Interviewer: The binder covers a patch of strands and flanking helices on a bacterial aminomethyltransferase C-terminal domain-containing protein.

The target sequence is: MLRKIRDEGPSRKLAAFSMIGRGIPRHGYVISDGQNAIGEVSSGGPSPTLDMNIGMGYVPIEYSTLGSTIFIEIRGRPVEAKVTTLPFYTRRRNA

The starting 88-residue minibinder is: SKKRQLIYVSRIDKDSGNIIEAFIDIAPDPDDDNMVFVDAILEINGEEVFRFKERIPVKDVKDLFESFNMPNAEIDEDTLEVKNASFQ

The predicted pose of the binder on its target:
């Protein structure tokens, strides 16, 4: 985890994500690939208007592609999330 | 010298009629020239839907803009002046 972050230096990116599983991302929570820690949540919280839980955090570049699956460690469990821009700003789904 | 930047961006989403607004406050860190304090709020129809409030490297502000759907926004790292702040 820390070795991976340190070894890849400037190859990290601040990315936004939305939770797929149940849970609210919070500052300081671990981001993982399902097995190994890869990053950390910078900001997160519920978004009632979007009916989502949303966060931002640092991940290695290879995990920052829009649509990538990441996991947020919440109460000792990896909870699925997806890397995205903030969702309300997309065109209609079929456009 | 670096000065605090208060940025307001808005757009009406044509499909929904929603008013999308961002309020972005970028303040220099007096103790570290490479860092800024960011307080960025995204609202839909006047309701906060997300808030990013963190101290980050100024070089990472572009990633914040991209996440807020402002991929053309640029920040001058020496002055903090922001250009082309608009929703895509």
């Amino acid at each position: 985890m820390l070795r991976k972050i340190r070894d890849e230096g400037p190859s990290r990116k601040l990315a936004a994500f939305s939770m797929i599983g149940r849970g609210i991302p919070r500052h300081g929570y671990v981001i993982s690939d399902g097995q190994n820690a890869i990053g950390e949540v910078s900001s997160g919280g519920p978004s009632p208007t979007l009916d989502m839980n949303i966060g931002m955090g640092y991940v290695p570049i290879e995990y920052s592609t829009l649509g990538s699956t990441i996991f947020i460690e919440i109460r000792g469990r990896p909870v699925e999330a997806k890397v995205t821009t903030l969702p309300f700003y997309t065109r209609r789904r079929n456009a | 010298s670096k000065k605090r930047q208060l940025i307001y961006v808005s757009r009406i989403d044509k499909d929904s009629g929603n008013i999308i607004e961002a309020f972005i406050d970028i303040a220099p860190d007096p103790d570290d020239d490479n860092m800024v304090f960011v307080d960025a709020i995204l609202e839909i129809n006047g309701e906060e839907v997300f808030r990013f409030k963190e101290r980050i490297p100024v070089k990472d502000v572009k990633d914040l803009f991209e996440s807020f759907n402002m991929p053309n926004a640029e920040i001058d790292e020496d002055t903090l002046e922001v250009k082309n702040a608009s929703f895509q």

How do they meet?

Designer: The binder's fourth strand makes backbone hydrogen bonds to target S43 and S47, while its F50 and F52, together with its first helix, cover a hydrophobic patch around target M56. All structures and outcomes here are predictions from models, without experimental testing.

Interviewer: What does the binder mutation D15->V do?

Designer: It ranks far worse than the start. This loop aspartate grazes target R91, whereas valine makes no lasting contact. Losing a charge attraction may matter, but so faint a contact hardly explains the drop.

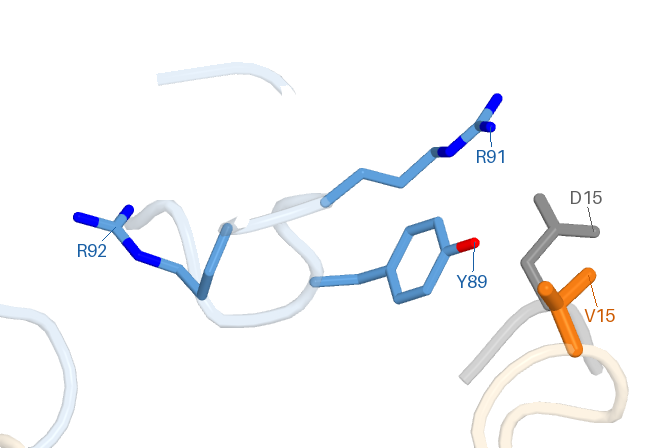
D15->V near target Y89, R91 and R92, with the old side chain gray, the new one orange and target residues blue. Throughout, dashed lines are the polar contacts of just the one model drawn; the text counts only contacts that most of the models share.

Interviewer: And L42->Y + F50->H + S67->L?

Designer: That mutant is computed to be strongly unfavorable. Originally, strand residue L42 rests on target L86 and F88, F50 covers target I54, G55, M56 and L86, and helical S67 meets target M56 and L86. Afterwards the binder cannot be placed reliably, perhaps because of added polarity and bulk.

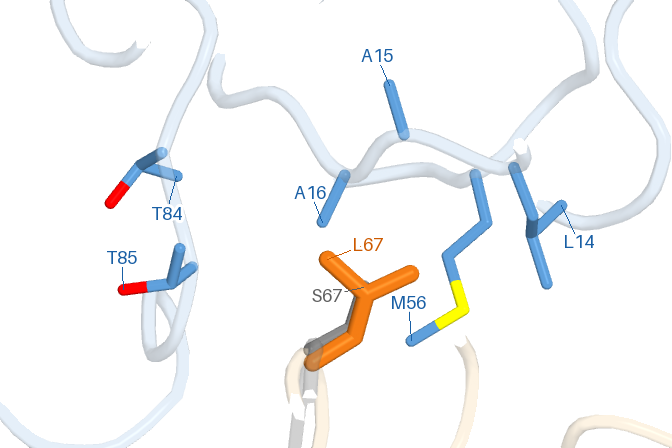
S67->L beside target L14, A16, M56 and T85.

Interviewer: How about I20->F + K53->R + E54->M?

Designer: It ranks much worse, with no dependable binding mode. Before, I20 touches target F88, the K53 backbone bonds to target S43, and E54 hydrogen-bonds to target H27 and S43. Methionine cannot replace those glutamate bonds, which is one possible cause.

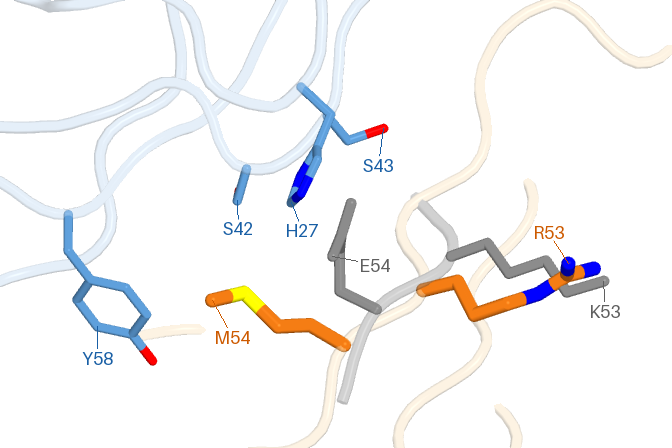
E54->M and K53->R with target H27, S42, S43 and Y58.

Interviewer: What happens with L64->Y?

Designer: The computed effect is very unfavorable. Leucine reaches from the helix to target M56, and with tyrosine the binder's placement becomes uncertain. There may be too little room for the ring.

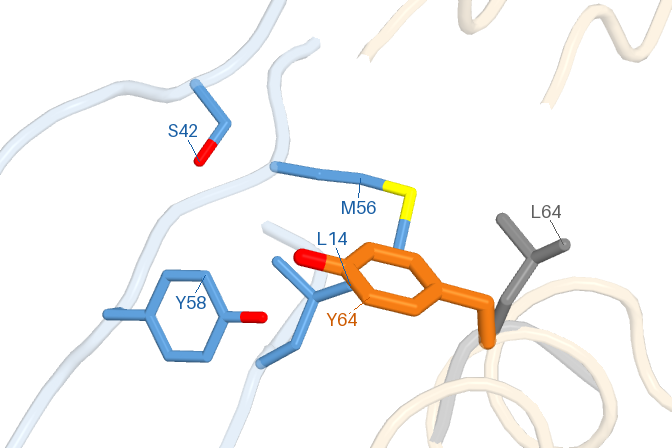
L64->Y laid onto the earlier pose, near target L14, S42, M56 and Y58.

Interviewer: And F52->S?

Designer: Serine ranks far worse. The phenylalanine on the fourth strand spans target L14, S42, S43 and M56, and the mutant has no convincing docked position. A small polar side chain probably leaves that surface uncovered.

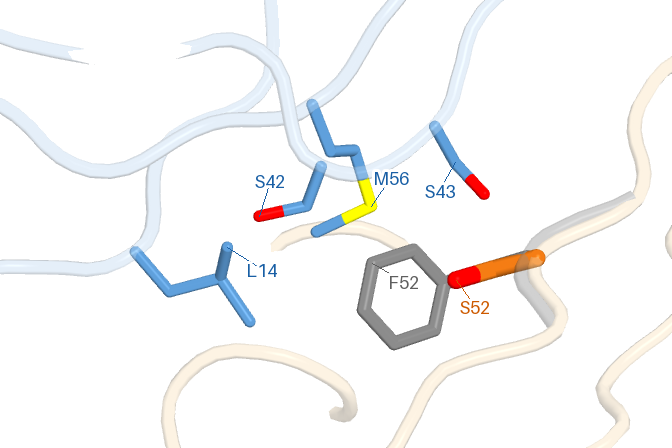
F52->S laid onto the earlier pose, facing target L14, S42, S43 and M56.

Interviewer: What about S1->G + F65->L + N69->G?

Designer: It ranks better and becomes the incumbent, carrying all three mutations forward. Positions 1 and 65 have no stable target contact before or after. Loop residue N69 hydrogen-bonds to target T85 and the L86 backbone, while glycine only brushes target L86 and P87. Binder F68 also gains packing against target M56, which may help, but this mutant alone cannot assign credit.

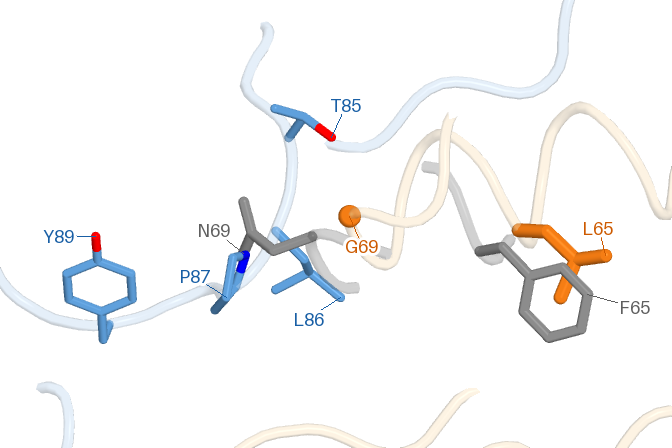
N69->G and F65->L with target T85, L86, P87 and Y89.

Interviewer: How does I20->W + D32->Y + F68->V fare?

Designer: It ranks far worse than the new incumbent. Position 20 loses its contact with target P87, and loop position 32 stays out of the interface. F68 lies against target M56 and L86, but valine scarcely reaches the latter, so reduced hydrophobic coverage is a plausible cause.

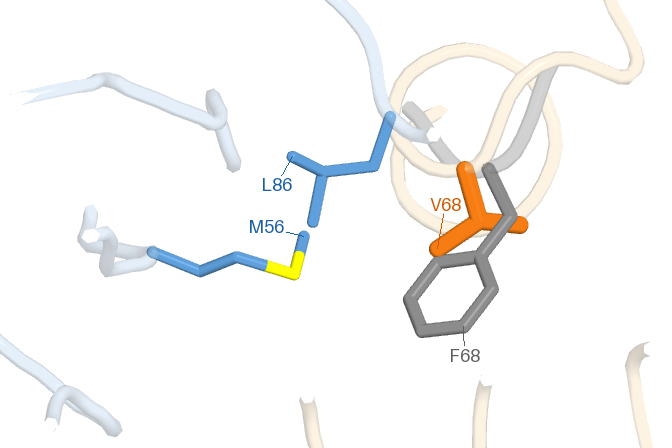
F68->V beside target M56 and L86.

Interviewer: And I20->F + D60->G + G69->I?

Designer: The combination is computed to be highly unfavorable, leaving the complex poorly defined. In the incumbent, I20 and G69 lie by target P87, and D60 packs against and hydrogen-bonds to target Y58. Glycine removes that side chain and might loosen the helix.

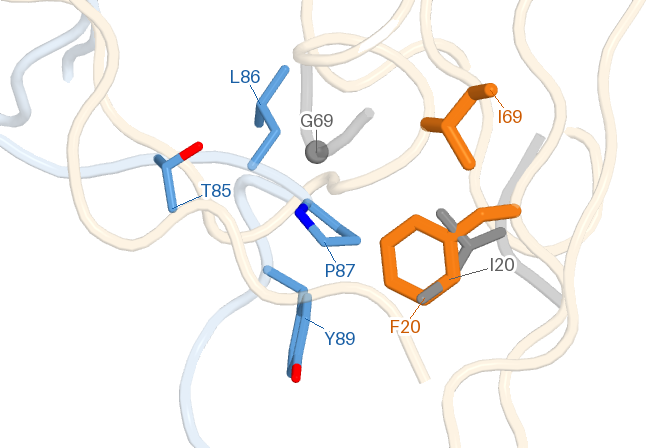
G69->I and I20->F laid onto the earlier pose, near target T85, L86, P87 and Y89.

Interviewer: What comes of R51->A + F52->L + L64->G?

Designer: A much worse ranking, and no trustworthy arrangement. R51 only skims target S43, but F52 and L64 both press on target M56. Shrinking the pair probably hollows out the interface.

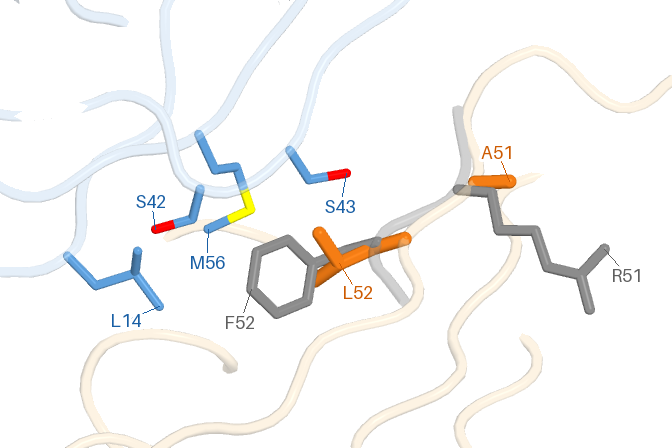
F52->L and R51->A laid onto the earlier pose, with target L14, S42, S43 and M56.

Interviewer: What about E48->M + F50->M + S67->V?

Designer: This is computed to be strongly unfavorable. Position 48 loses a faint touch on target T49, M50 keeps the ring's partners and adds target S43, and V67 meets target L14 and M56 but loses the backbone bond to target L86. The binder shifts, and its V49 lets go of target S47, T49 and L50. The new packing seems to come at the expense of strand pairing.

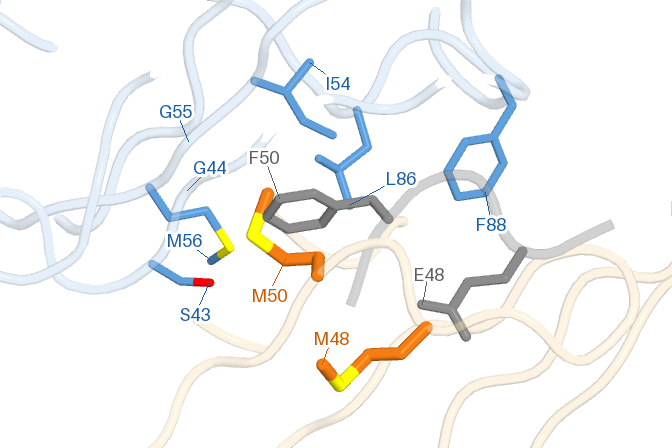
F50->M and E48->M with target S43, I54, G55, M56 and L86.

Interviewer: And I56->Y + L64->M + F68->W?

Designer: That ranks far worse, without a reliable fit. I56, on the fourth strand, lightly contacts target L14 and Y58, while L64 and F68 share target M56. The larger rings could crowd this region, though no mutation is isolated.

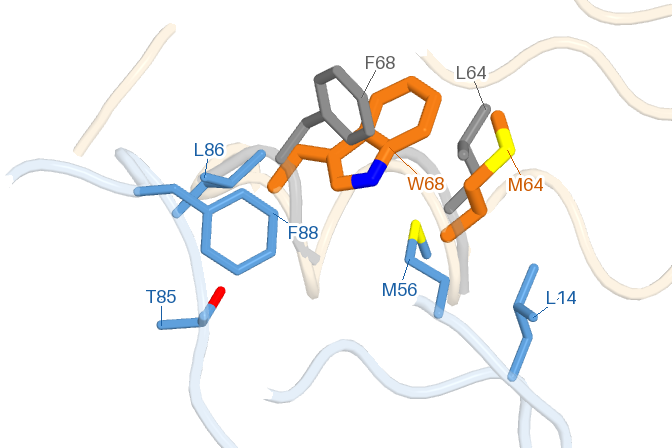
F68->W and L64->M laid onto the earlier pose, near target L14, M56, L86 and F88.

Interviewer: What does G1->S do?

Designer: The ranking is essentially unchanged, so the incumbent keeps glycine. Neither terminal residue holds a target contact, suggesting that position 1 contributes little to the earlier gain.

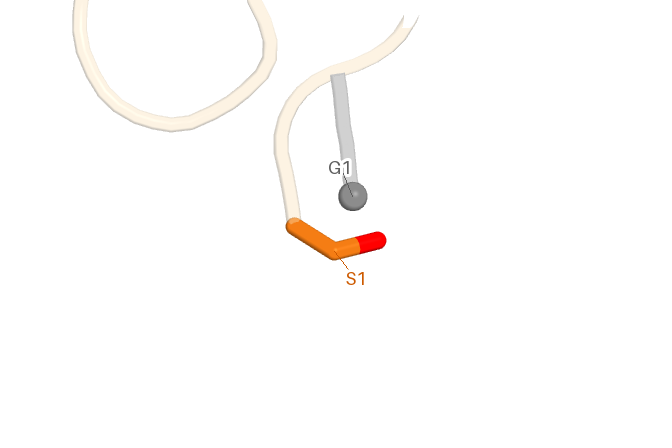
G1->S, with no target residue close enough to draw.

Interviewer: And L65->F?

Designer: This reversion ranks worse, so leucine stays. Neither side chain steadily contacts the target, yet with phenylalanine binder F68 leaves target M56, and binder I20 and L42 leave target P87. Binder I20, I44 and F87 gain packing on target F88. Leucine thus appears to help indirectly, perhaps by changing how the helix sits.

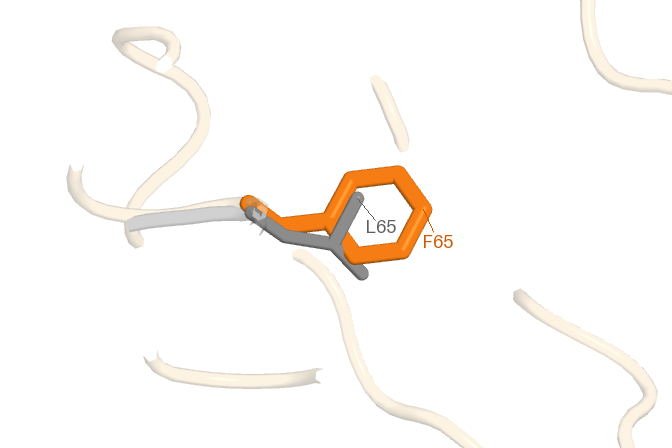
L65->F, with no target residue near enough to show.

Interviewer: How about I56->V + E66->Q + F87->W?

Designer: Together they are computed to be very unfavorable, and the docking is uncertain. Binder I56 and loop residue F87 make only glancing contacts beforehand, but helical E66 forms a salt bridge with target K13. Neutral glutamine gives up that charge pairing, possibly part of the cost.

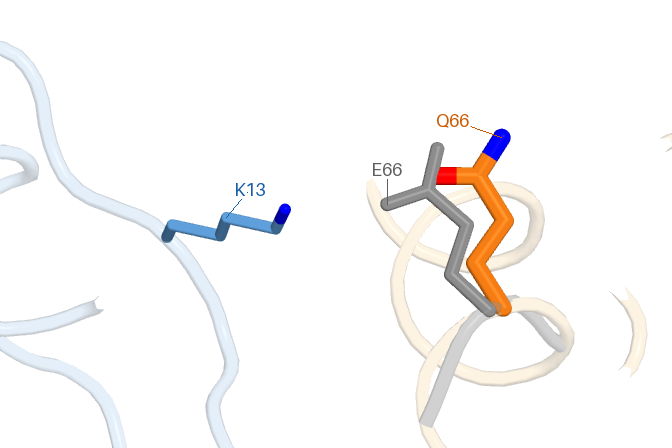
E66->Q beside target K13.

Interviewer: And D32->Q + R51->T + L64->A?

Designer: The mutant ranks much worse and has no well-defined position on the target. D32 and R51 have little or no contact to lose, so shortening L64 over target M56 is the likeliest explanation, although effects on the fold remain possible.

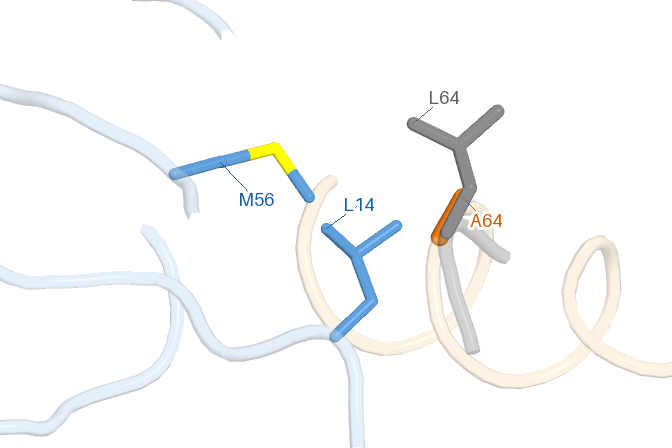
L64->A with target L14 and M56.

Interviewer: What happens with S67->A?

Designer: It is computed to be favorable and joins the incumbent. Alanine keeps the backbone hydrogen bond to target L86 and adds packing on target M56, which serine lacks in the preceding incumbent. A small, nonpolar, helix-friendly residue seems to suit this spot. Leucine and valine may be too bulky, though both appear only alongside other mutations.

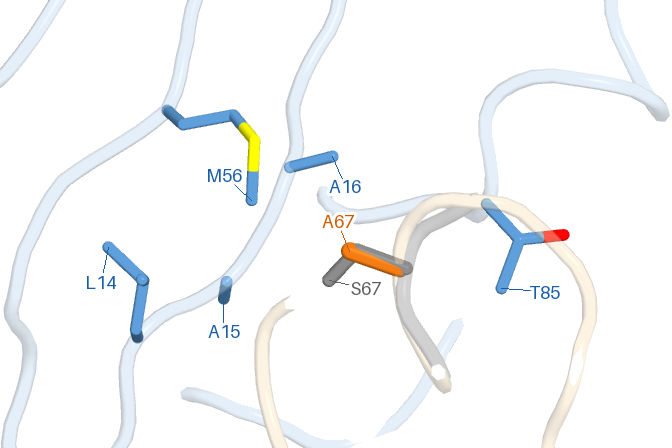
S67->A among target L14, A15, A16, M56 and T85.

Interviewer: Which design is best overall?

Designer: The one carrying S1->G + F65->L + S67->A + N69->G, which ranks better than the start.

Its sequence is: GKKRQLIYVSRIDKDSGNIIEAFIDIAPDPDDDNMVFVDAILEINGEEVFRFKERIPVKDVKDLLEAFGMPNAEIDEDTLEVKNASFQ

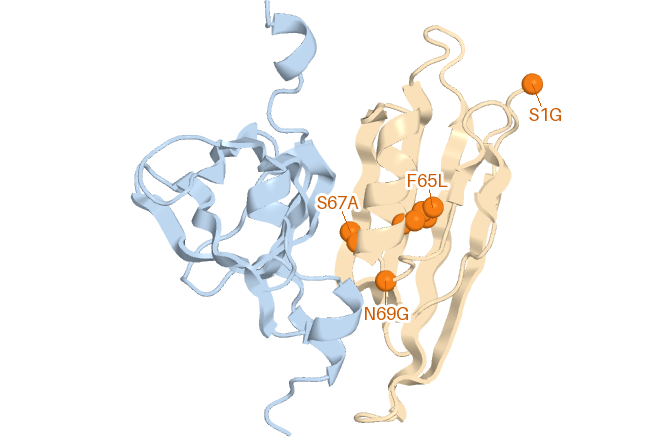
The final complex, with the target pale blue, the binder pale orange and side chains differing from the start as orange spheres.

Interviewer: What does this target want from a binder?

Designer: The predictions favor a paired strand beside a closely fitted hydrophobic cluster. Binder V49 and R51 make backbone bonds to target S47 and S43. Phenylalanines at 50, 52 and 68, leucine at 64 and alanine at 67 surround target M56, while binder L42 covers target L86. Leucine is preferred to phenylalanine at 65, even without direct contact.

Around that cluster, the favored design keeps acidic side chains: E47 at target T49, E54 at target H27, D60 at target Y58, D63 at the target L14 backbone and E66 at target K13. The predictions most directly disfavor serine at 52, tyrosine at 64 and valine at 15. The combined mutants also suggest avoiding size changes at 50, 64 and 68, or stripping the polar rim.